# Substitutions in a nanobody directed at aminoglycoside phosphotransferase

Target, aminoglycoside phosphotransferase from Pseudomonadota: MAEWPRGWWPIENLDHRRAFREELEAEVGAGHLLKGMALDAIARRDGSDDYLFAAEDGRVAEVRLTFGNHPERPPWPEAVLYESLEAWRRSRRGDMQN

Starting nanobody, numbered sequentially along the chain: QVQLQESGGGLVQAGGSLRLSCAASGTIDNIKAMGWYRQAPGKEREFVAAILRNGGTLYADSVKGRFTISRDNAKNTVYLQMNSLKPEDTAVYYCAVSRNAGFERGELAYWGQGTQVTVSS

Here is the predicted structure of the unmutated complex.
């Protein structure tokens, strides 16, 4: 069963997902680890601009978006790529128990 | 401090239109989203629409296709064009701003005093 870590909430409105995907696309410049990946916004951490994005291949990325409305110079937006949603959940095990 | 100046509310017949405005002034360089919430009598305050600093727009499902949010960057003013109004849209509309993109989650830094919108059948 899928649970979200404490403070993380799914983004279920498809138009909202598109808005955050488009922001990521605008921020990711040449040389960024996410460049060229097709990603969809699936969750957001309350109180922050941290987002979880999912790729069709099962990988997920946790990204701190800047909302600067321009390409960023790597390593921004800061991102960590995980092999799967479950791997990301494991990195958040402390948040899921509380 | 941020000051929010709202205008544009009123009484309109169902099917009609109104345009709300909200001008922001003060220390606005940290604002990442602006938009509206509304509160109908006997109900909790609910998200209506927001515009992000990058121009992206967010809408509640109940207003999508009928309401359009836009921004004039030179004036730090956002507008809510409300078309095809229904009696269910009757509420006090509150302009608000947020310091992150969590506007639709209620993570708001400042609120306006609200403007009444009344839609008669």
């Amino acid at each position: 069963m899928a649970e979200w870590p404490r403070g993380w909430w799914p983004i279920e409105n498809l138009d909202h997902r598109r808005a955050f995907r488009e922001e990521l696309e605008a921020e990711v410049g040449a040389g960024h680890l996410l460049k060229g990946m097709a990603l969809d916004a699936i969750a957001r951490r309350d109180g922050s601009d941290d987002y979880l994005f999912a790729a069709e291949d099962g990988r997920v990325a946790e990204v701190r978006l800047t909302f600067g409305n321009h390409p960023e110079r790597p390593p921004w937006p800061e991102a960590v790529l995980y092999e799967s949603l479950e791997a990301w959940r494991r990195s958040r095990r402390g948040d899921m128990q509380n | 401090q941020v000051q929010l100046q709202e205008s544009g509310g009123g009484l309109v017949q169902a099917g009609g239109s109104l345009r709300l405005s909200c001008a922001a002034s003060g220390t606005i360089d940290n604002i990442k989203a602006m938009g509206w919430y509304r509160q109908a009598p006997g109900k909790e305050r609910e998200f209506v629409a927001a515009i992000l600093r990058n121009g992206g727009t967010l809408y509640a499902d109940s207003v999508k296709g009928r309401f359009t949010i836009s921004r004039d960057n030179a004036k730090n003013t956002v507008y809510l064009q409300m078309n095809s109004l229904k009696p269910e849209d009757t509420a006090v509309y509150y302009c608000a701003v947020s310091r992150n993109a969590g506007f639709e989650r209620g993570e708001l830094a400042y609120w306006g005093q609200g403007t009444q919108v009344t839609v008669s059948s």

All structures and effects on binding were computed rather than measured, and reflect how a structure prediction model judged the interface.

## The CDR3 and CDR2 loops

The first step, N100→P/E104→Y, altered two CDR3 residues of the starting template: N100 hydrogen-bonded to target R44, and E104 lay against target H16. The predicted outcome was a large loss of affinity. No reliable pose emerged. Proline may have distorted the loop, although the pair was not separated.

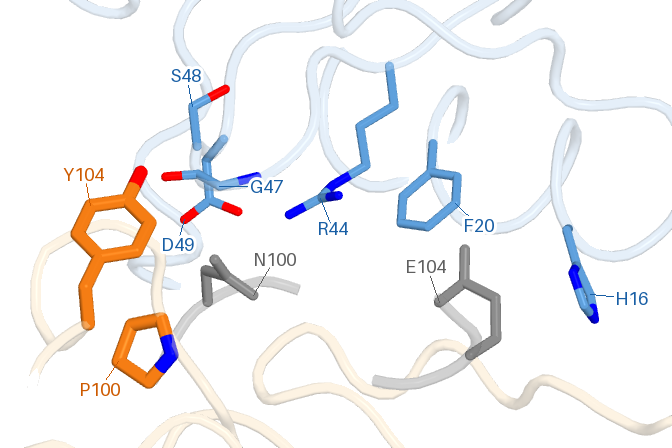
N100→P/E104→Y near target H16, R44 and D49, with old side chains gray, new ones orange and target residues blue. Here and below, any dashes link polar atoms that lie close in one sampled model; some don't hold up in repeat predictions, and the text doesn't count them.

In CDR2, N54→G/G56→R replaced an asparagine touching target E23 and N69 and a glycine without stable contacts. The complex was predicted to form more readily, and this variant became the template. G54 made backbone hydrogen bonds to target F67 and N69. R56 lay along the target helix at A19, formed salt bridges with E22 and E23, and hydrogen-bonded to N69. Charge complementarity and a closer backbone approach may both have contributed.

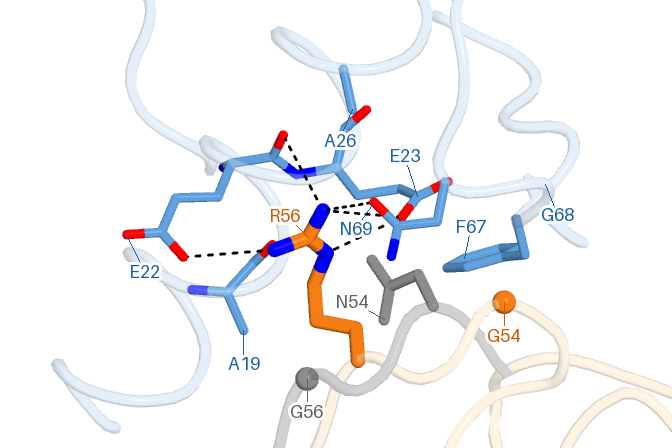
N54→G/G56→R beside target E22, E23, F67 and N69.

## The CDR3 arginine and the CDR2 turn

R105→P removed a CDR3 side chain that rested on target W9 and R44 and paired with D46. Applied to the template, it was predicted to disfavor binding strongly. The model found no dependable pose, plausibly because proline both removed the charge and constrained the backbone.

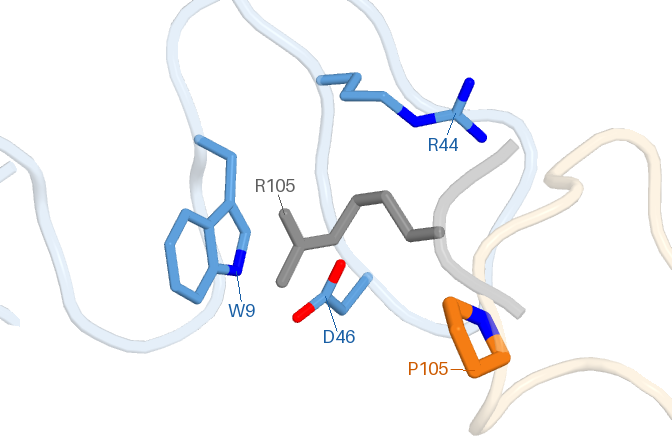
R105→P near target W9, R44 and D46.

G54→S/R105→A changed the same arginine together with the glycine bonded to target F67 and N69. Engineered into the template, the pair was predicted to loosen binding greatly. The binder could not be placed with confidence. Since alanine lacks proline's rigidity, loss of the arginine itself may have mattered, though serine could also have crowded the target loop.

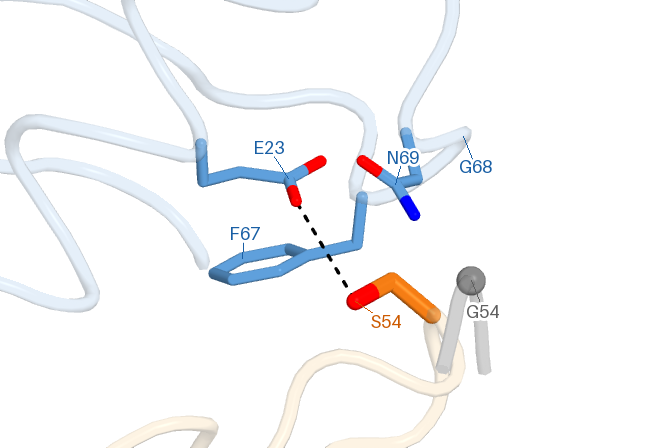
G54→S beside target E23, F67, G68 and N69.

R56→T/N100→S replaced the arginine bridging target E22 and E23 and the asparagine now resting on target G47. The prediction was a loss of affinity. T56 still touched target A19 and hydrogen-bonded to E23, while S100 only grazed D49. A short, neutral side chain probably could not make up for the lost salt bridges.

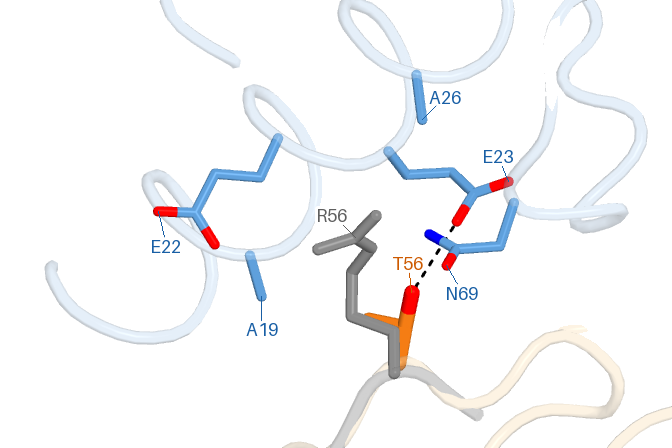
R56→T facing target A19, E22 and E23.

R105→Y put an aromatic ring in place of the arginine contacting target W9, R44 and D46. The complex was predicted to form far less readily. No credible pose was obtained, suggesting that bulk could not replace a positive charge beside target D46.

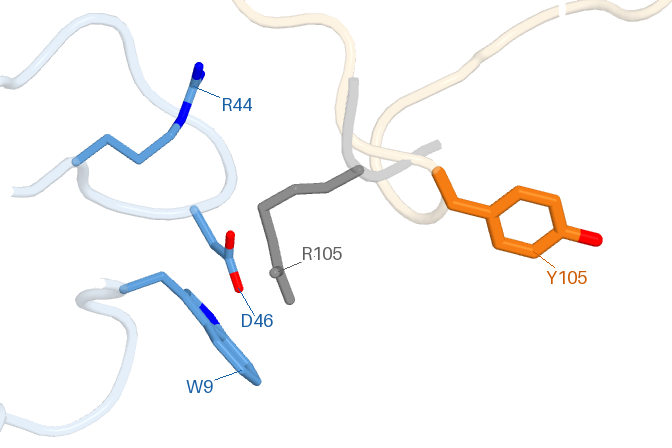
R105→Y near target W9, R44 and D46.

## Around the target's aromatic residues

L58→N/A101→Q changed a CDR2 leucine lying on target H16 and F20, and a CDR3 alanine that touched target F67 and bonded through its backbone to R44 and D49. The pair was predicted to disfavor binding strongly. The pose became uncertain, perhaps because both substitutions brought polar amides against aromatic rings.

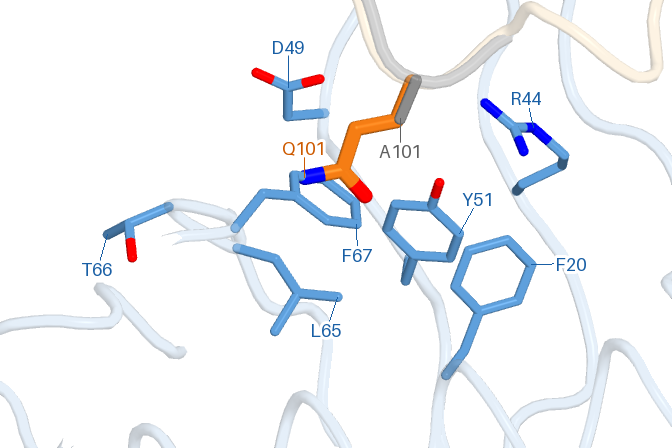
A101→Q among target F20, R44, D49 and F67.

R53→Y/E104→H replaced a CDR2 arginine bonded to the backbone of target T66, and the glutamate that touched target H16 and now paired with R44. Binding was predicted to loosen. Y53 merely brushed target F67, and H104 lay against R44 without a salt bridge. Binder R105 also lost target W9 and D46, so the cost was probably spread over several contacts.

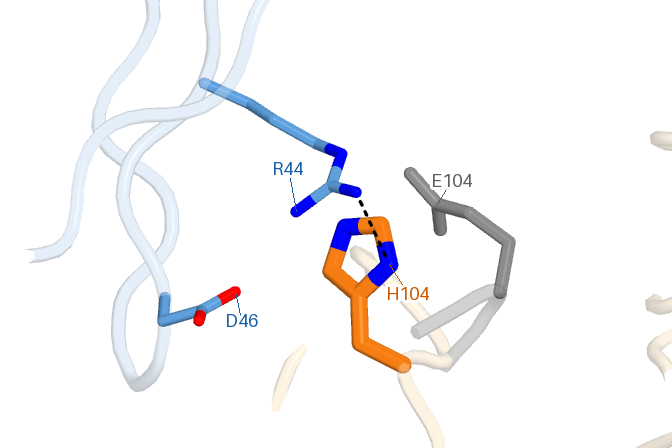
E104→H near target R44 and D46.

R56→I/E104→F made hydrophobic residues of the arginine paired with target E22 and E23 and the glutamate paired with target R44. A large loss of affinity was predicted. No trustworthy pose remained. Salt bridges were forfeited in both loops, and their separate costs could not be resolved.

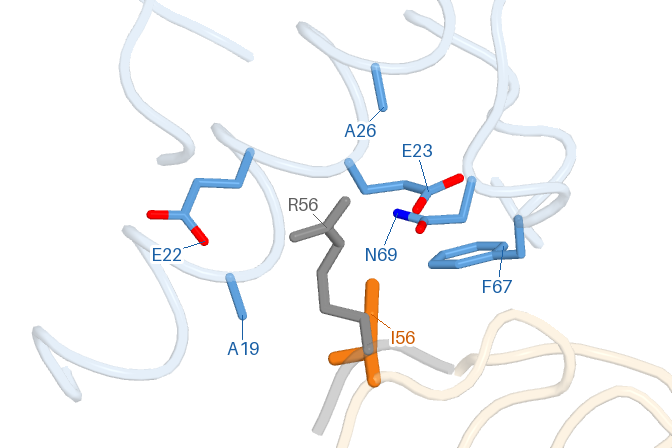
R56→I facing target A19, E22 and E23.

L52→D changed the CDR2 leucine resting on target F67. Upon this substitution, the complex was predicted to form much less readily. The model settled on no pose, probably because a carboxylate was costly to bury against a phenyl ring.

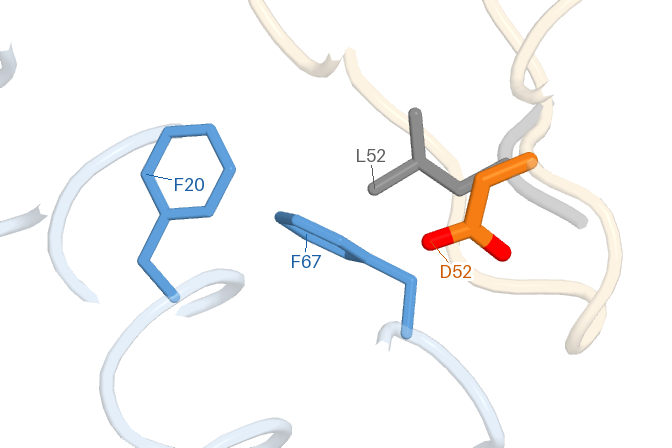
L52→D near target F20 and F67.

## Backbone contacts and charged patches

G54→N/R105→G restored the original asparagine beside target F67 and N69 and removed the side chain paired with target D46. Applied to the template, this was predicted to disfavor binding heavily. No reliable pose resulted. Since the starting design had accommodated N54, the missing arginine was the likelier cause, although N54 might also have conflicted with binder R56.

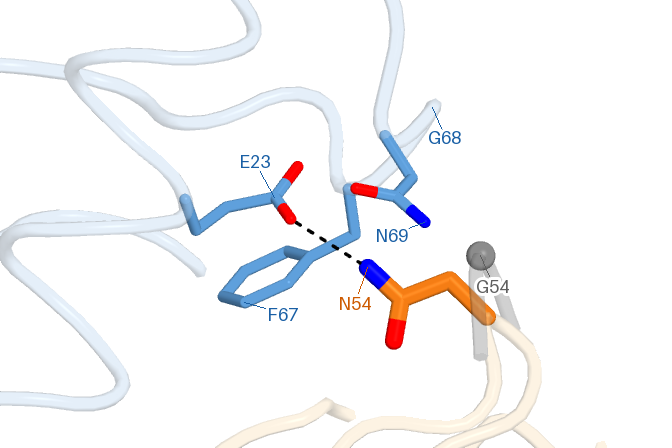
G54→N beside target E23, F67, G68 and N69.

Y59→A truncated a CDR2 residue whose backbone hydrogen-bonded to target H16. The substitution was predicted to loosen binding. A59 made only a glancing contact with target D15, and although new contacts formed along the target helix, binder G54, L58 and D61 lost theirs with target F67, F20 and N13, respectively. The tyrosine ring may therefore have helped to position its neighbors.

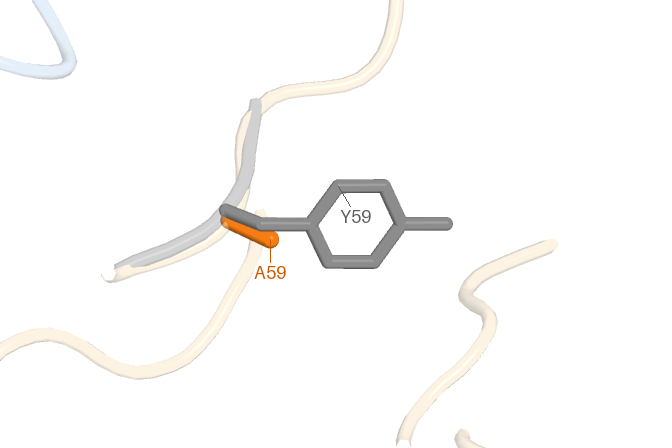
Y59→A, with no target residue near enough to be drawn.

R56→D/N100→G reversed the charge facing target E22 and E23 and removed the side chain on target G47. The predicted outcome was a large loss of affinity. The binder had no well-defined pose. Repulsion between aspartate and the two glutamates was a likely cause, possibly compounded by a more flexible CDR3.

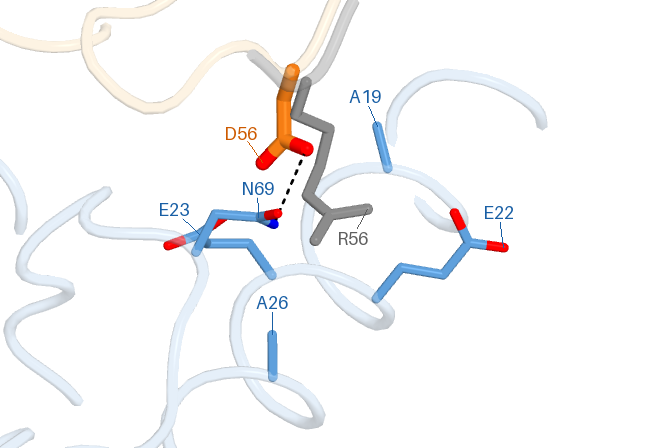
R56→D facing target A19, E22 and E23.

E104→Y/E107→D changed two CDR3 glutamates, the first touching target H16 and paired with R44, the second lying against the like-charged target D46. The complex was predicted to form more readily, and both substitutions entered the template. Y104 packed against target H16, F20 and R44, while D107 hydrogen-bonded to the backbone of G47, though still near D46. Aromatic packing and the shorter acid may together have outweighed the lost salt bridge. The same tyrosine had featured in the first step, which cast suspicion on the proline there.

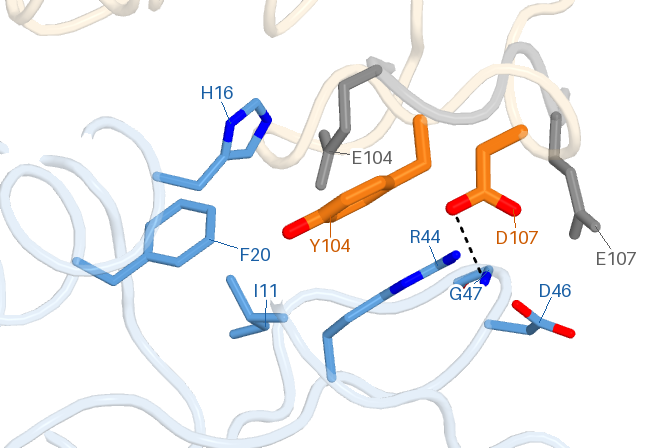
E104→Y/E107→D near target H16, F20, R44, D46 and G47.

## The target helix and the F67 loop

G54→R/G102→N replaced two glycines whose backbones bonded to target N69 and H16, respectively. The pair was predicted to disfavor binding strongly. No convincing pose was found, perhaps because such close backbone approaches left little room for larger residues.

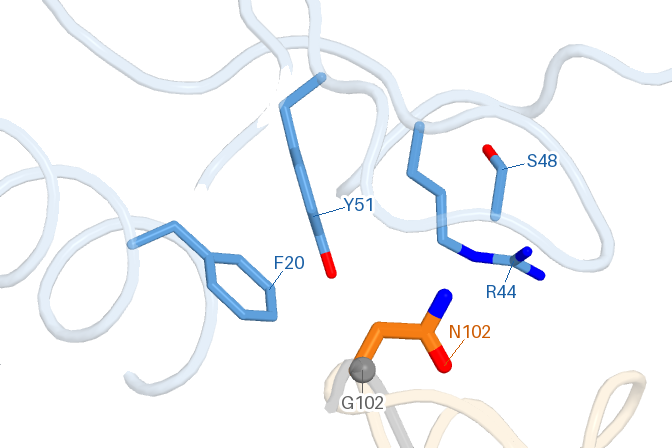
G102→N among target F20, R44, S48 and Y51.

R56→N/Y104→F replaced the arginine paired with target E22 and E23 and removed the hydroxyl from the ring on target H16, F20 and R44. Engineered into the template, the pair was predicted to loosen binding greatly. F104 kept those contacts and added target Y51, whereas N56 only skimmed R18, A19 and E22. This pointed to the lost arginine as the more probable cause.

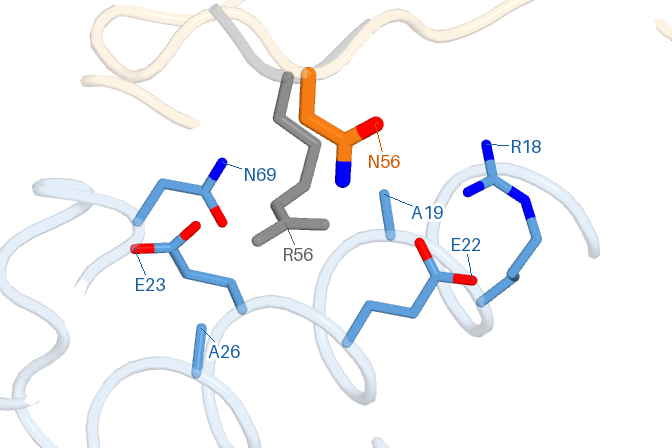
R56→N beside target R18, A19, E22 and E23.

L52→I exchanged the leucine on target F67 for its β-branched isomer. The prediction was a gain of affinity, and the variant became the template. I52 still rested on target F67; binder K32 gained a hydrogen bond to the backbone of target T66, and binder L58 lost target A19. These small changes did not clearly explain the gain.

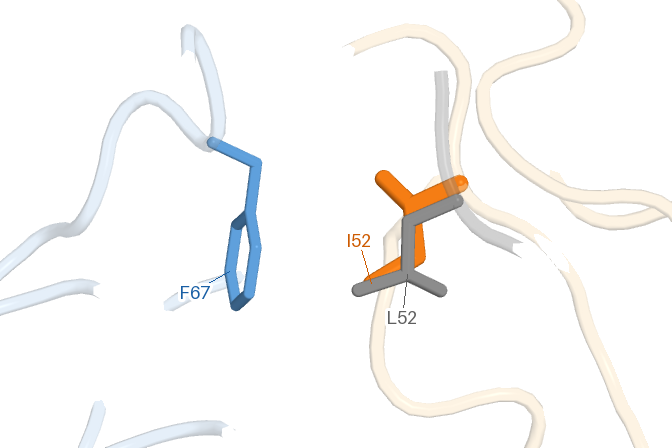
L52→I against target F67.

R56→N/Y104→D altered the arginine bridging target E22 and E23 and the tyrosine on target H16 and R44. The complex was predicted to form far less readily. Unlike its F104 counterpart, this variant had no confident pose, suggesting that losing the ring compounded the loss of the arginine.

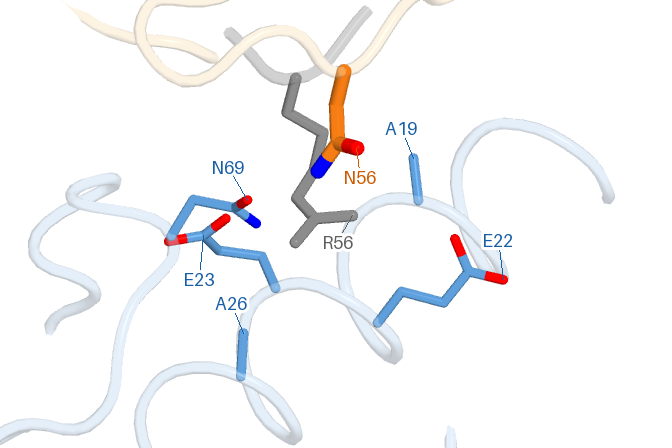
R56→N facing target A19, E22, E23 and N69.

## The interface as a whole

The best design carried L52→I/N54→G/G56→R/E104→Y/E107→D. It had a confidently modelled interface and was predicted to bind far better than the starting nanobody.

Its sequence was: QVQLQESGGGLVQAGGSLRLSCAASGTIDNIKAMGWYRQAPGKEREFVAAIIRGGRTLYADSVKGRFTISRDNAKNTVYLQMNSLKPEDTAVYYCAVSRNAGFYRGDLAYWGQGTQVTVSS

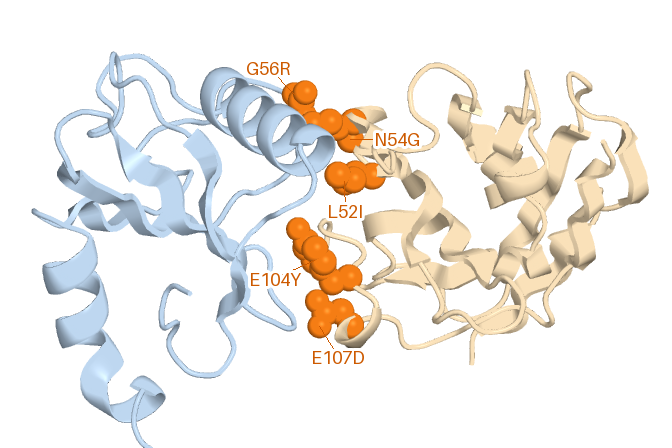
The final complex, with the target pale blue, the binder pale orange and side chains differing from the start as orange spheres.

The predictions favored a long, positive side chain at binder position 56, facing target E22 and E23; every variant that replaced this arginine fared worse, though each carried a second substitution. They also favored a branched hydrophobic residue at 52 against target F67, preferably isoleucine, and tyrosine at 104 against target H16 and R44, accompanied by aspartate at 107. Small residues appeared to suit binder positions 54, 101 and 102, whose backbones bonded to target N69, D49 and H16.

Around this core, binder K32 and K64 paired with target D49 and D15, and binder L58 rested on target H16. Binder Y59 and R105 were best retained, although R105 made no steady contact in the final model, leaving its role uncertain. The predictions argued against acids at binder positions 52 and 56 and against proline at 105, and, from paired substitutions only, against proline at 100, polar amides at 58 and 101, and enlargement of the glycines at 54 and 102.